# Nanobody substitutions against eIF2B subunit alpha

The target is translation initiation factor eIF2B subunit alpha from *Caenorhabditis elegans*.

Target sequence: MVQESIISSFRGKLENDPSKSTSLATVETLLEVLDRSRATTVAEFQNELNQVVAALEKTDYSSTSIRSAADLFTRFTSLAPAALLDQEDFSQVLDLYRQRARSFIKNVRGSRAKISKCARLFFTHHMNILTHSYSKVVLETILDAHKSGYHLHVWVTESQPDASGKLVFEELKKNGVPTTLVLDSCVGYVMERIQAVLVGAEGVMETGGIINKIGTVNVCIIAKSRHVPVYVCAETIKFVREFPLNQADIPQEFKYRTSVIERNNLELEHPDVDYTAPEFLTLIITDVGAMKPEAVGEELIKMYI

Starting nanobody, numbered sequentially along the chain: QVQLQESGGGLVQAGGSLRLSCTTSGFTFSDYAFSWFRQAPGEEREFVGAISWSGDSTDYADSVKGRFTISRDNAKNTFYLQMNSLKTEDTAVYYCAADTRFYLGEFLDSTEYDYWGQGTQVTVSS

Co-folded model of the target and the binder:
């Protein structure tokens, strides 16, 4: 009953606002749990959160995004001076957690605007940009630059098999952005015209590599070979403490969502995502600044300390 | 250890110009983005401007845009702040800072920079 109410609230956040990330919906849902909590100890509260997170992970939404967001929420909100915890009524500790959680969520909500503004510093007028897949933050970044007077031409891959690039193409065209839709196999064909690649990420790994829509590693390898910079737009809530070494190391929840549902097709390699190593990336453009991929590990340490 | 040292501060009349330098040692200069901050008496440090690792990208606070220019000389491990059309409001201690991140200063907490210089006083008289 209570868990069903929380799951329904979570789904509602995502269904009522198409621009809202799974990560943001997760932390907003955990704030509701925190607001309603009557826990009397840290351990009791942590158990409440863990049960809700486990329930959210059973939904059809990305369990890696949910867990990463929940881990950040917990560390940012529950990190309090030990001396204060020893001396205070626990209801006052919960009120401190609530205050910190609201501040955290306010920062997360503003992340896309910060990324868009930071990314403008790397654009030039009359720039040809290649993008792959649908990323809400990349789309917002491109539209922000267009509204700010940059004369961009955006090359959008179809992003098969889900064809999400067609959605990006239509939205850019609707907003008057000069746009060309290309086959995924045409990346090498067009790269000589491209001044920068701009992609999102489903996750940013501790080593500075990314997990993103299948085809991203191909785009980035080709861009590297042509000395075209690759900019990744990612909110810091997408940072995860994972160390994939190769494509096999990608968490299964990312790779085979459709194949997991259709078990008889697991031998047909149709992954939804791939891994791009940090050597193929130029910069990660985030809500806390642009950074080289090798700086992500240090930023993760700051976030969890 | 990384060292940053500002120089070039002093007294200048309003409308004048001044050039600050920040000399660095103890690290690979090209691995860092650099920023200038300033702090007036009784106020918090405020962002002035930043320059990316290669020098290809810069950002400036609105209050100095068009008057101040940041540049870097990788051969000398030095970056500069050229201040033109100075106003009395520009009076402050100016700090150089280094970080592996290229900050948008209006969104970033200055306390998160890795390395700081000791500061140099700029005084603009009317």

All structures and binding effects here are computational predictions, not experimental measurements.

## Design 1: Leu104→Ser

What happens when a small, polar serine replaces this leucine in the binder's CDR3 loop?

Prediction: Predicted binding is much stronger, and this design becomes the baseline. Leu104 lies against target Lys117, Cys118 and Leu121, whereas serine only grazes Leu121. Lost contact alone does not explain the gain, but leucine's bulk or shape may fit poorly against this helix.

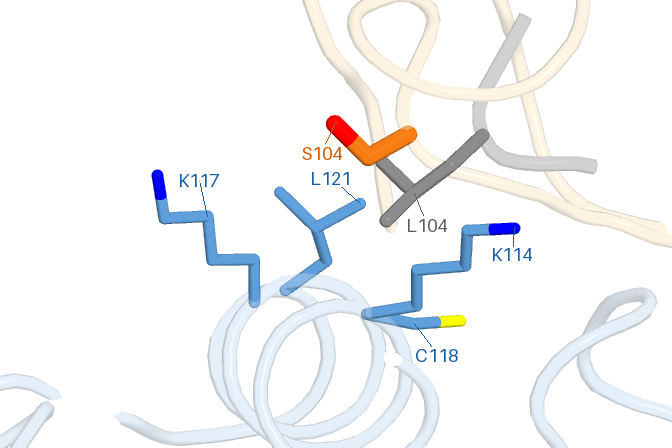
Leu104→Ser is shown with the old side chain gray, the new one orange, and target Lys114, Lys117, Cys118 and Leu121 blue. Only one of the repeated predictions is pictured each time, with dashes for its possible hydrogen bonds; the text goes by what most predictions agree on, which may be fewer bonds.

## Design 2: Trp53→Phe + Phe102→Ile

How does the binder fare with smaller hydrophobic side chains at these CDR2 and CDR3 positions?

Prediction: It is a far poorer predicted binder, so the baseline stays. Trp53 rests on target Phe122, Leu283, Ala290, Met291 and Lys292. Binder Phe102 meets target Leu121 and Phe122 and shares a backbone hydrogen bond with Ala290. The substituted binder cannot be placed reliably. This largely nonpolar patch may need the larger aromatic surfaces, though either substitution could be responsible.

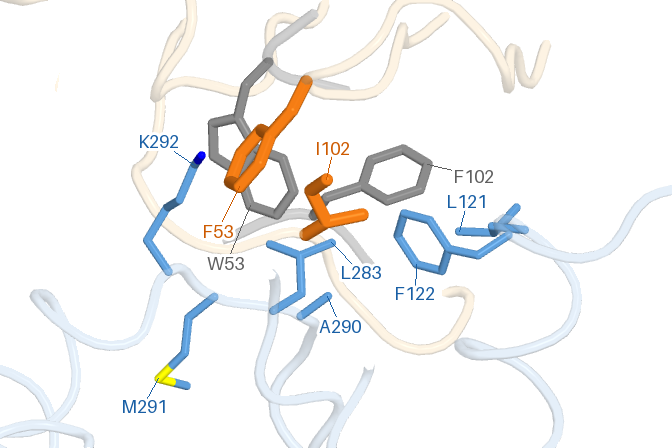
Trp53→Phe + Phe102→Ile appears with target Leu121, Phe122, Leu283, Ala290, Met291 and Lys292.

## Design 3: Asp56→Tyr + Phe107→Trp

What follows from making an acidic CDR2 residue aromatic while enlarging a CDR3 ring?

Prediction: The pair is computed to be highly unfavorable and is not kept. In the baseline, Asp56 has no stable target contact, and Phe107 leans on target Lys114 and Lys117. The new complex has no dependable geometry, so contacts cannot show which substitution is at fault.

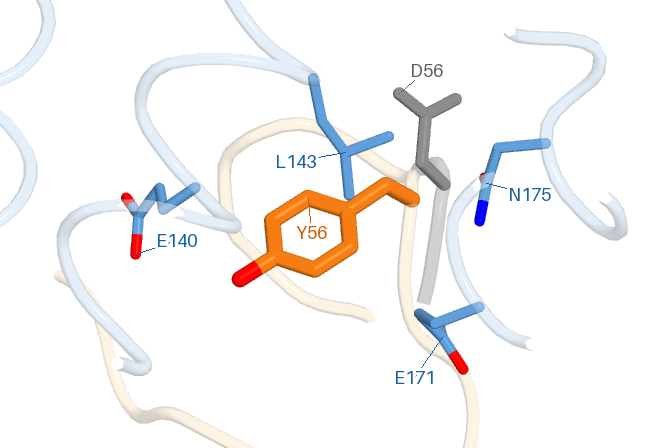
Asp56→Tyr is drawn with target Glu140, Leu143, Glu171 and Asn175, the old binder overlaid on the new pose.

## Design 4: Asp56→Tyr + Thr100→Arg + Ser104→Pro

What if the CDR2 tyrosine comes with an arginine and a proline in CDR3?

Prediction: Predicted binding is much weaker, leaving the baseline unchanged. Beforehand, binder Thr100 and Ser104 only brush target Ala290 and Leu121, respectively. Afterward, the binder's placement is uncertain. With so little direct contact to lose, a clash or altered loop shape is a plausible cause.

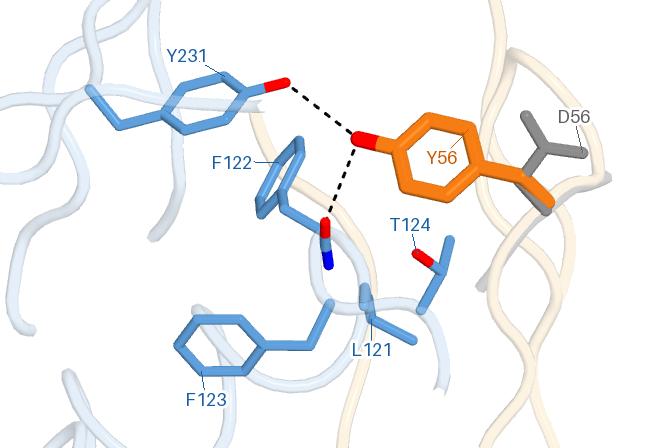
Asp56→Tyr is drawn with target Leu121, Phe122, Phe123, Thr124 and Tyr231, the old binder overlaid on the new pose.

## Design 5: Phe34→Met + Ser104→Pro

How does the same proline behave alongside a methionine in CDR1?

Prediction: Predicted binding is essentially unchanged, and the baseline stands. Pro104 sits against target Cys118 and Leu121, a fuller contact than serine makes, while neither residue at binder position 34 engages the target. Binder Asp31 gains a salt bridge to target Lys292 and binder Arg101 settles against target Glu299, but binder Tyr103 leaves target Val288. These shifts bring no clear net benefit.

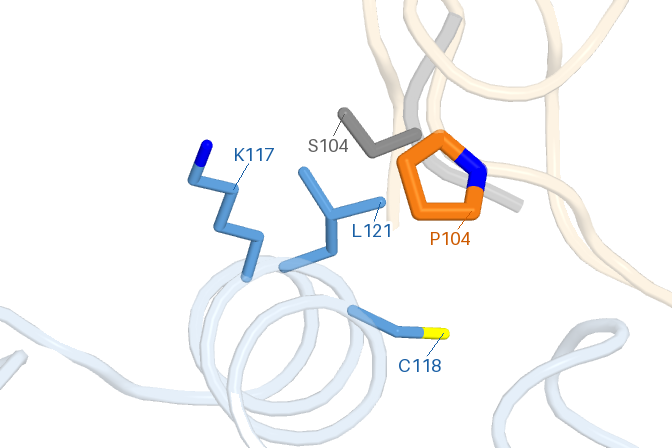
Ser104→Pro is shown beside target Lys117, Cys118 and Leu121.

## Design 6: Asp56→Tyr + Thr100→Arg

What do the CDR2 tyrosine and CDR3 arginine do without the proline?

Prediction: They give a far poorer predicted binder and are discarded. Baseline Asp56 has no steady partner and Thr100 only skims target Ala290, yet replacing them leaves no reliable binding arrangement. Proline is therefore not needed for a loss like that of design 4.

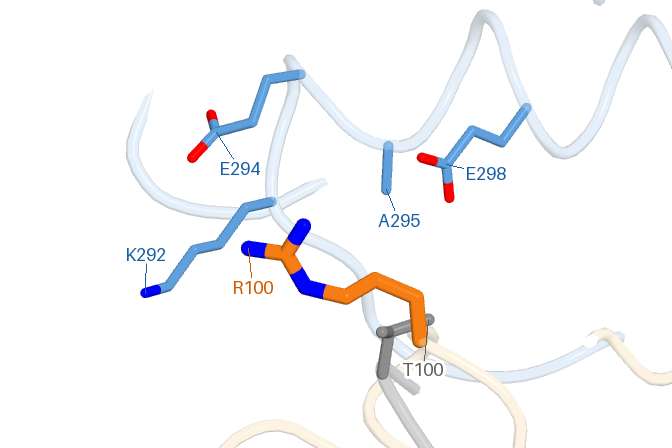
Thr100→Arg appears with target Lys292, Glu294, Ala295 and Glu298.

## Design 7: Thr100→Arg + Ser104→Pro + Phe107→Trp

What results from combining these CDR3 substitutions while the binder retains Asp56?

Prediction: Predicted binding is stronger, and all three enter the baseline. Arg100 reaches target Ala295 and forms a salt bridge with Glu298, which short, neutral threonine cannot do. Binder Pro104 fits against target Lys117, Cys118 and Leu121. Binder Trp107 keeps target Lys114 and trades Lys117 for Cys118, Asp287, Val288 and Gly289.

Charge pairing and broader packing plausibly help, but no single substitution can take the credit. Asp56→Tyr, shared by designs 3, 4 and 6, now looks like their likeliest problem, although it is not tested alone.

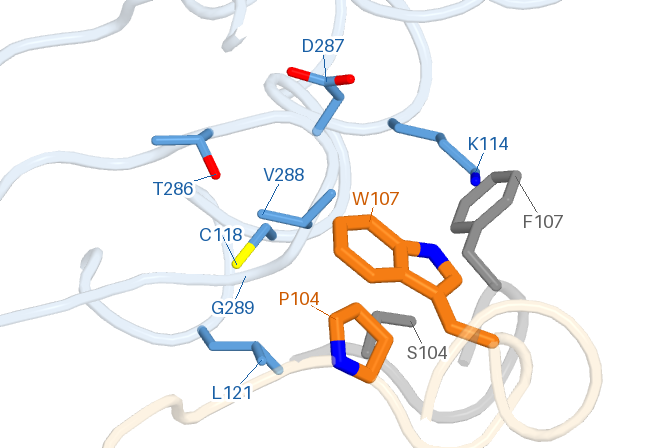
Ser104→Pro + Phe107→Trp is shown with target Lys114, Cys118, Leu121 and Thr286 through Gly289.

## Design 8: Arg100→Thr + Gly105→Ala + Trp107→Phe

What is the effect of restoring two original CDR3 residues and adding a methyl group at binder position 105?

Prediction: The combination is computed to be unfavorable, so design 7 remains the baseline. Thr100 loses the salt bridge to target Glu298, and binder Phe107 retains only target Lys114 and Asp287. Binder Ala105, like glycine, has no lasting target contact. Binder Arg101 also loses its hydrogen bond to the target Val288 backbone, and binder Tyr103 parts from target Gly289. Together these losses may explain the decline.

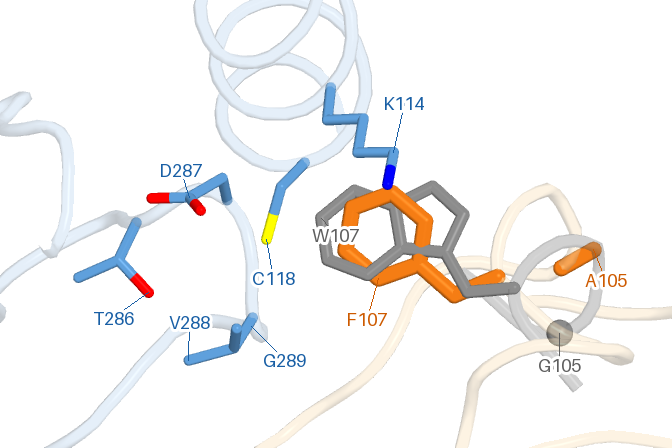
Gly105→Ala + Trp107→Phe appears with target Lys114, Cys118 and Thr286 through Gly289.

## Design 9: Arg100→Thr + Gly105→Glu + Trp107→Phe

How do the same reversions fare with glutamate at binder position 105?

Prediction: Predicted binding is far weaker than for the baseline, which is retained. The salt bridge to target Glu298 disappears again, as do the same contacts of binder Arg101 and Tyr103. However, Phe107 keeps tryptophan's partners, binder Asp31 pairs with target Lys292, and binder Phe102 gains packing against target Ala290.

Only position 105 differs from design 8, so glutamate appears more costly than alanine. It makes no steady target contact, which suggests an indirect effect of charge or loop shape.

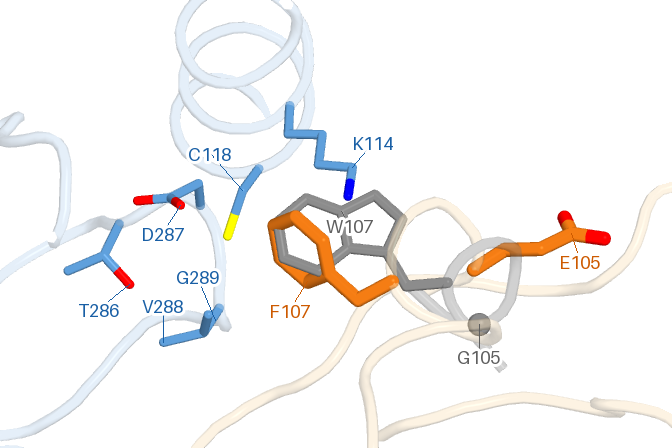
Gly105→Glu + Trp107→Phe appears with target Lys114, Cys118 and Thr286 through Gly289.

## Design 10: Ala33→Val + Phe34→Met

What comes of changing two neighboring nonpolar residues in CDR1?

Prediction: The pair is computed to be roughly neutral and is not adopted. Neither position engages the target before or after. Binder Ser30 and Ser57 lose hydrogen bonds to target Lys292 and Leu121, respectively, and binder Asp59 loses contact with that leucine, all without evident net cost.

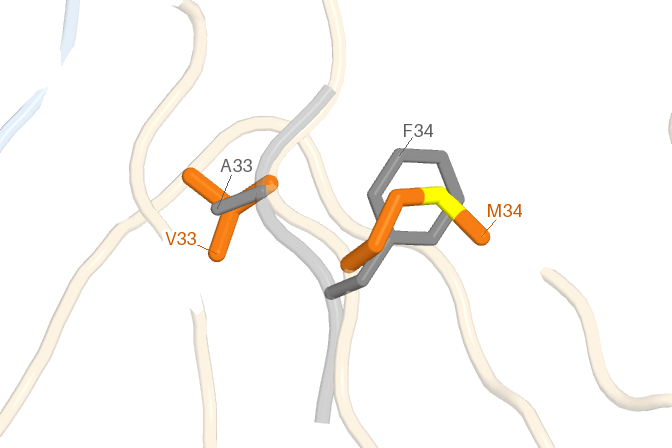
Ala33→Val + Phe34→Met is shown with no target residue close enough to draw.

## Design 11: Asp114→Leu

What happens when this CDR3 aspartate becomes a similarly shaped but uncharged leucine?

Prediction: The result is a much poorer predicted binder, and the baseline keeps aspartate. Binder Asp114 forms a salt bridge with target Lys302, whereas leucine finds no stable partner. Binder Arg101 also loses its hydrogen bond to target Val288, its packing against Met291 and its salt bridge with Glu299. A new contact between binder Trp107 and target Lys117 does not compensate. The aspartate probably supports a wider polar network that helps position Arg101.

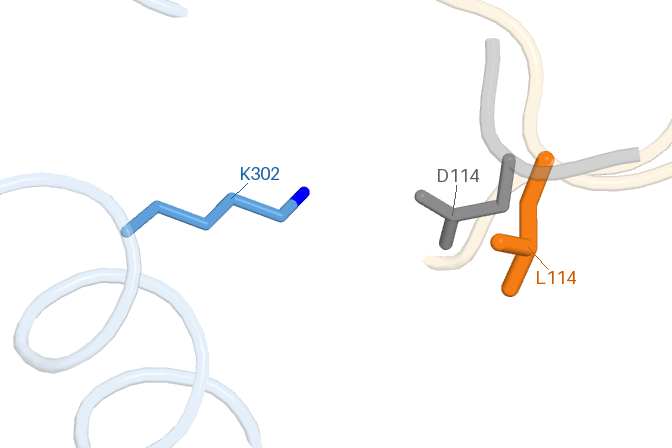
Asp114→Leu is shown beside target Lys302.

## Design 12: Phe34→Met

What does the CDR1 methionine do on its own?

Prediction: Predicted binding is slightly stronger, and Met34 joins the baseline. Neither side chain touches the target consistently, so contacts do not explain this small gain.

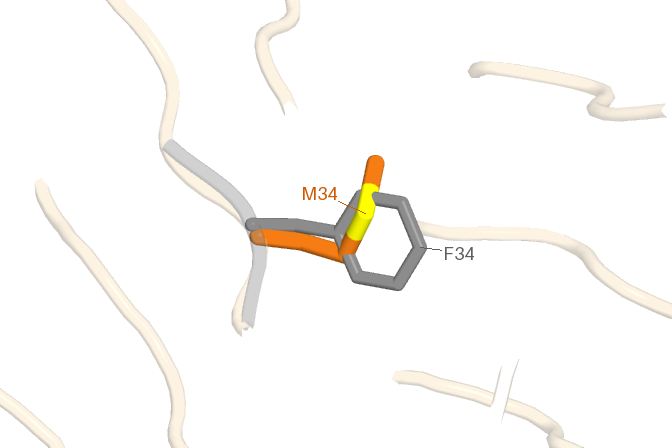
Phe34→Met is shown with no target residue near enough to include.

## Design 13: Asp109→Thr + Ser110→Pro + Thr111→Ser

How does the binder respond when this CDR3 stretch loses a charge and acquires a proline?

Prediction: These substitutions are computed to be unfavorable and are dropped. None of the positions holds a target contact in either version. Proline's restricted backbone or the missing charge might reshape the loop, but their effects cannot be separated.

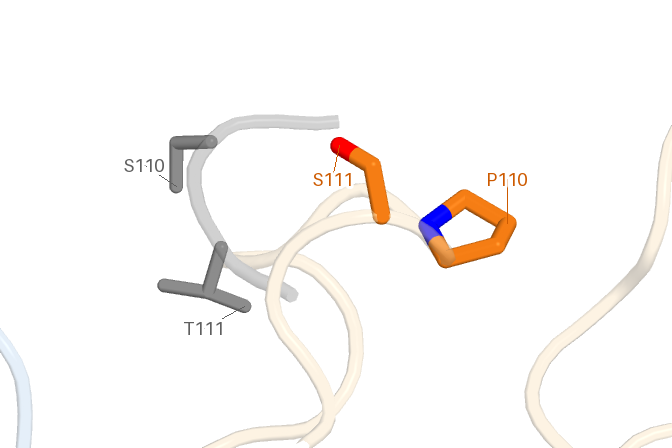
Ser110→Pro + Thr111→Ser is shown with the old binder overlaid on the new pose and no target residue close enough to draw.

## Design 14: Ser35→His

What follows when a histidine ring replaces this small CDR1 side chain?

Prediction: Predicted binding is weaker, so serine stays. Neither residue steadily contacts the target, but CDR3 contacts shift. Binder Arg101 loses its hydrogen bond to target Val288, binder Tyr103 moves from target Gly289 to Val288, and binder Pro104 leaves target Lys117. The larger ring may disturb the packing that supports CDR3.

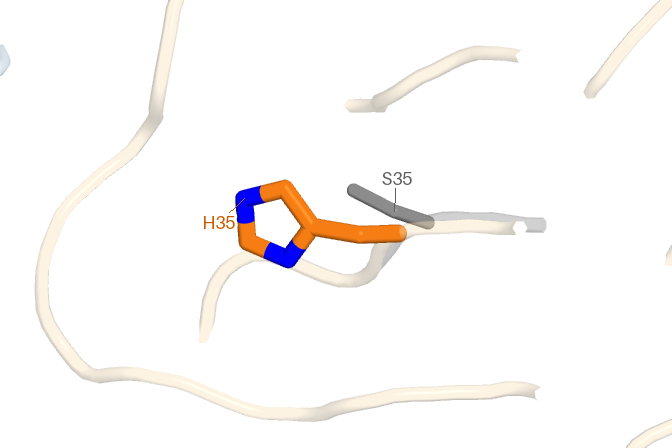
Ser35→His is shown with no target residue within drawing range.

## The final design

Design 12 is the best overall and a far better predicted binder than the starting nanobody, with a confidently modelled interface. Relative to the start, it carries Phe34→Met + Thr100→Arg + Leu104→Pro + Phe107→Trp.

Final sequence: QVQLQESGGGLVQAGGSLRLSCTTSGFTFSDYAMSWFRQAPGEEREFVGAISWSGDSTDYADSVKGRFTISRDNAKNTFYLQMNSLKTEDTAVYYCAADRRFYPGEWLDSTEYDYWGQGTQVTVSS

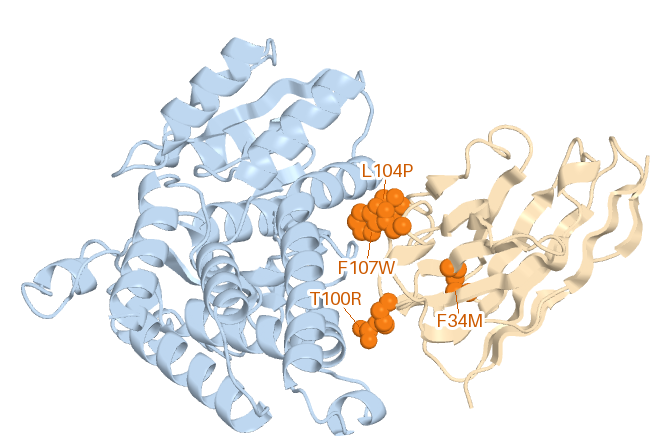
The whole final complex shows the target in pale blue, the binder in pale orange and the side chains that differ from the start as orange spheres.

## What this target wants from a binder

The predictions favor large aromatics, binder Trp53 and Phe102, on the patch around target Phe122 and Ala290, with binder Ser57 and Asp59 meeting target Leu121. At binder position 104, compact serine or proline appears preferable to leucine. Pro104 is favored in combination with Arg100 and a broad Trp107, which spans the target's Lys114 helix and Val288 loop.

The modelled interface also pairs complementary charges: binder Arg100 and Arg101 with target Glu298 and Glu299, and binder Glu106 and Asp114 with target Lys117 and Lys302. Of these, only Asp114 is tested alone, and replacing it with leucine is computed to be very costly.

Away from direct contact, the predictions slightly favor binder Met34 and argue against His35 and Glu105. They also disfavor the combinations that introduce Tyr56 or replace binder residues 109–111, so a position without a target contact is not necessarily free to change.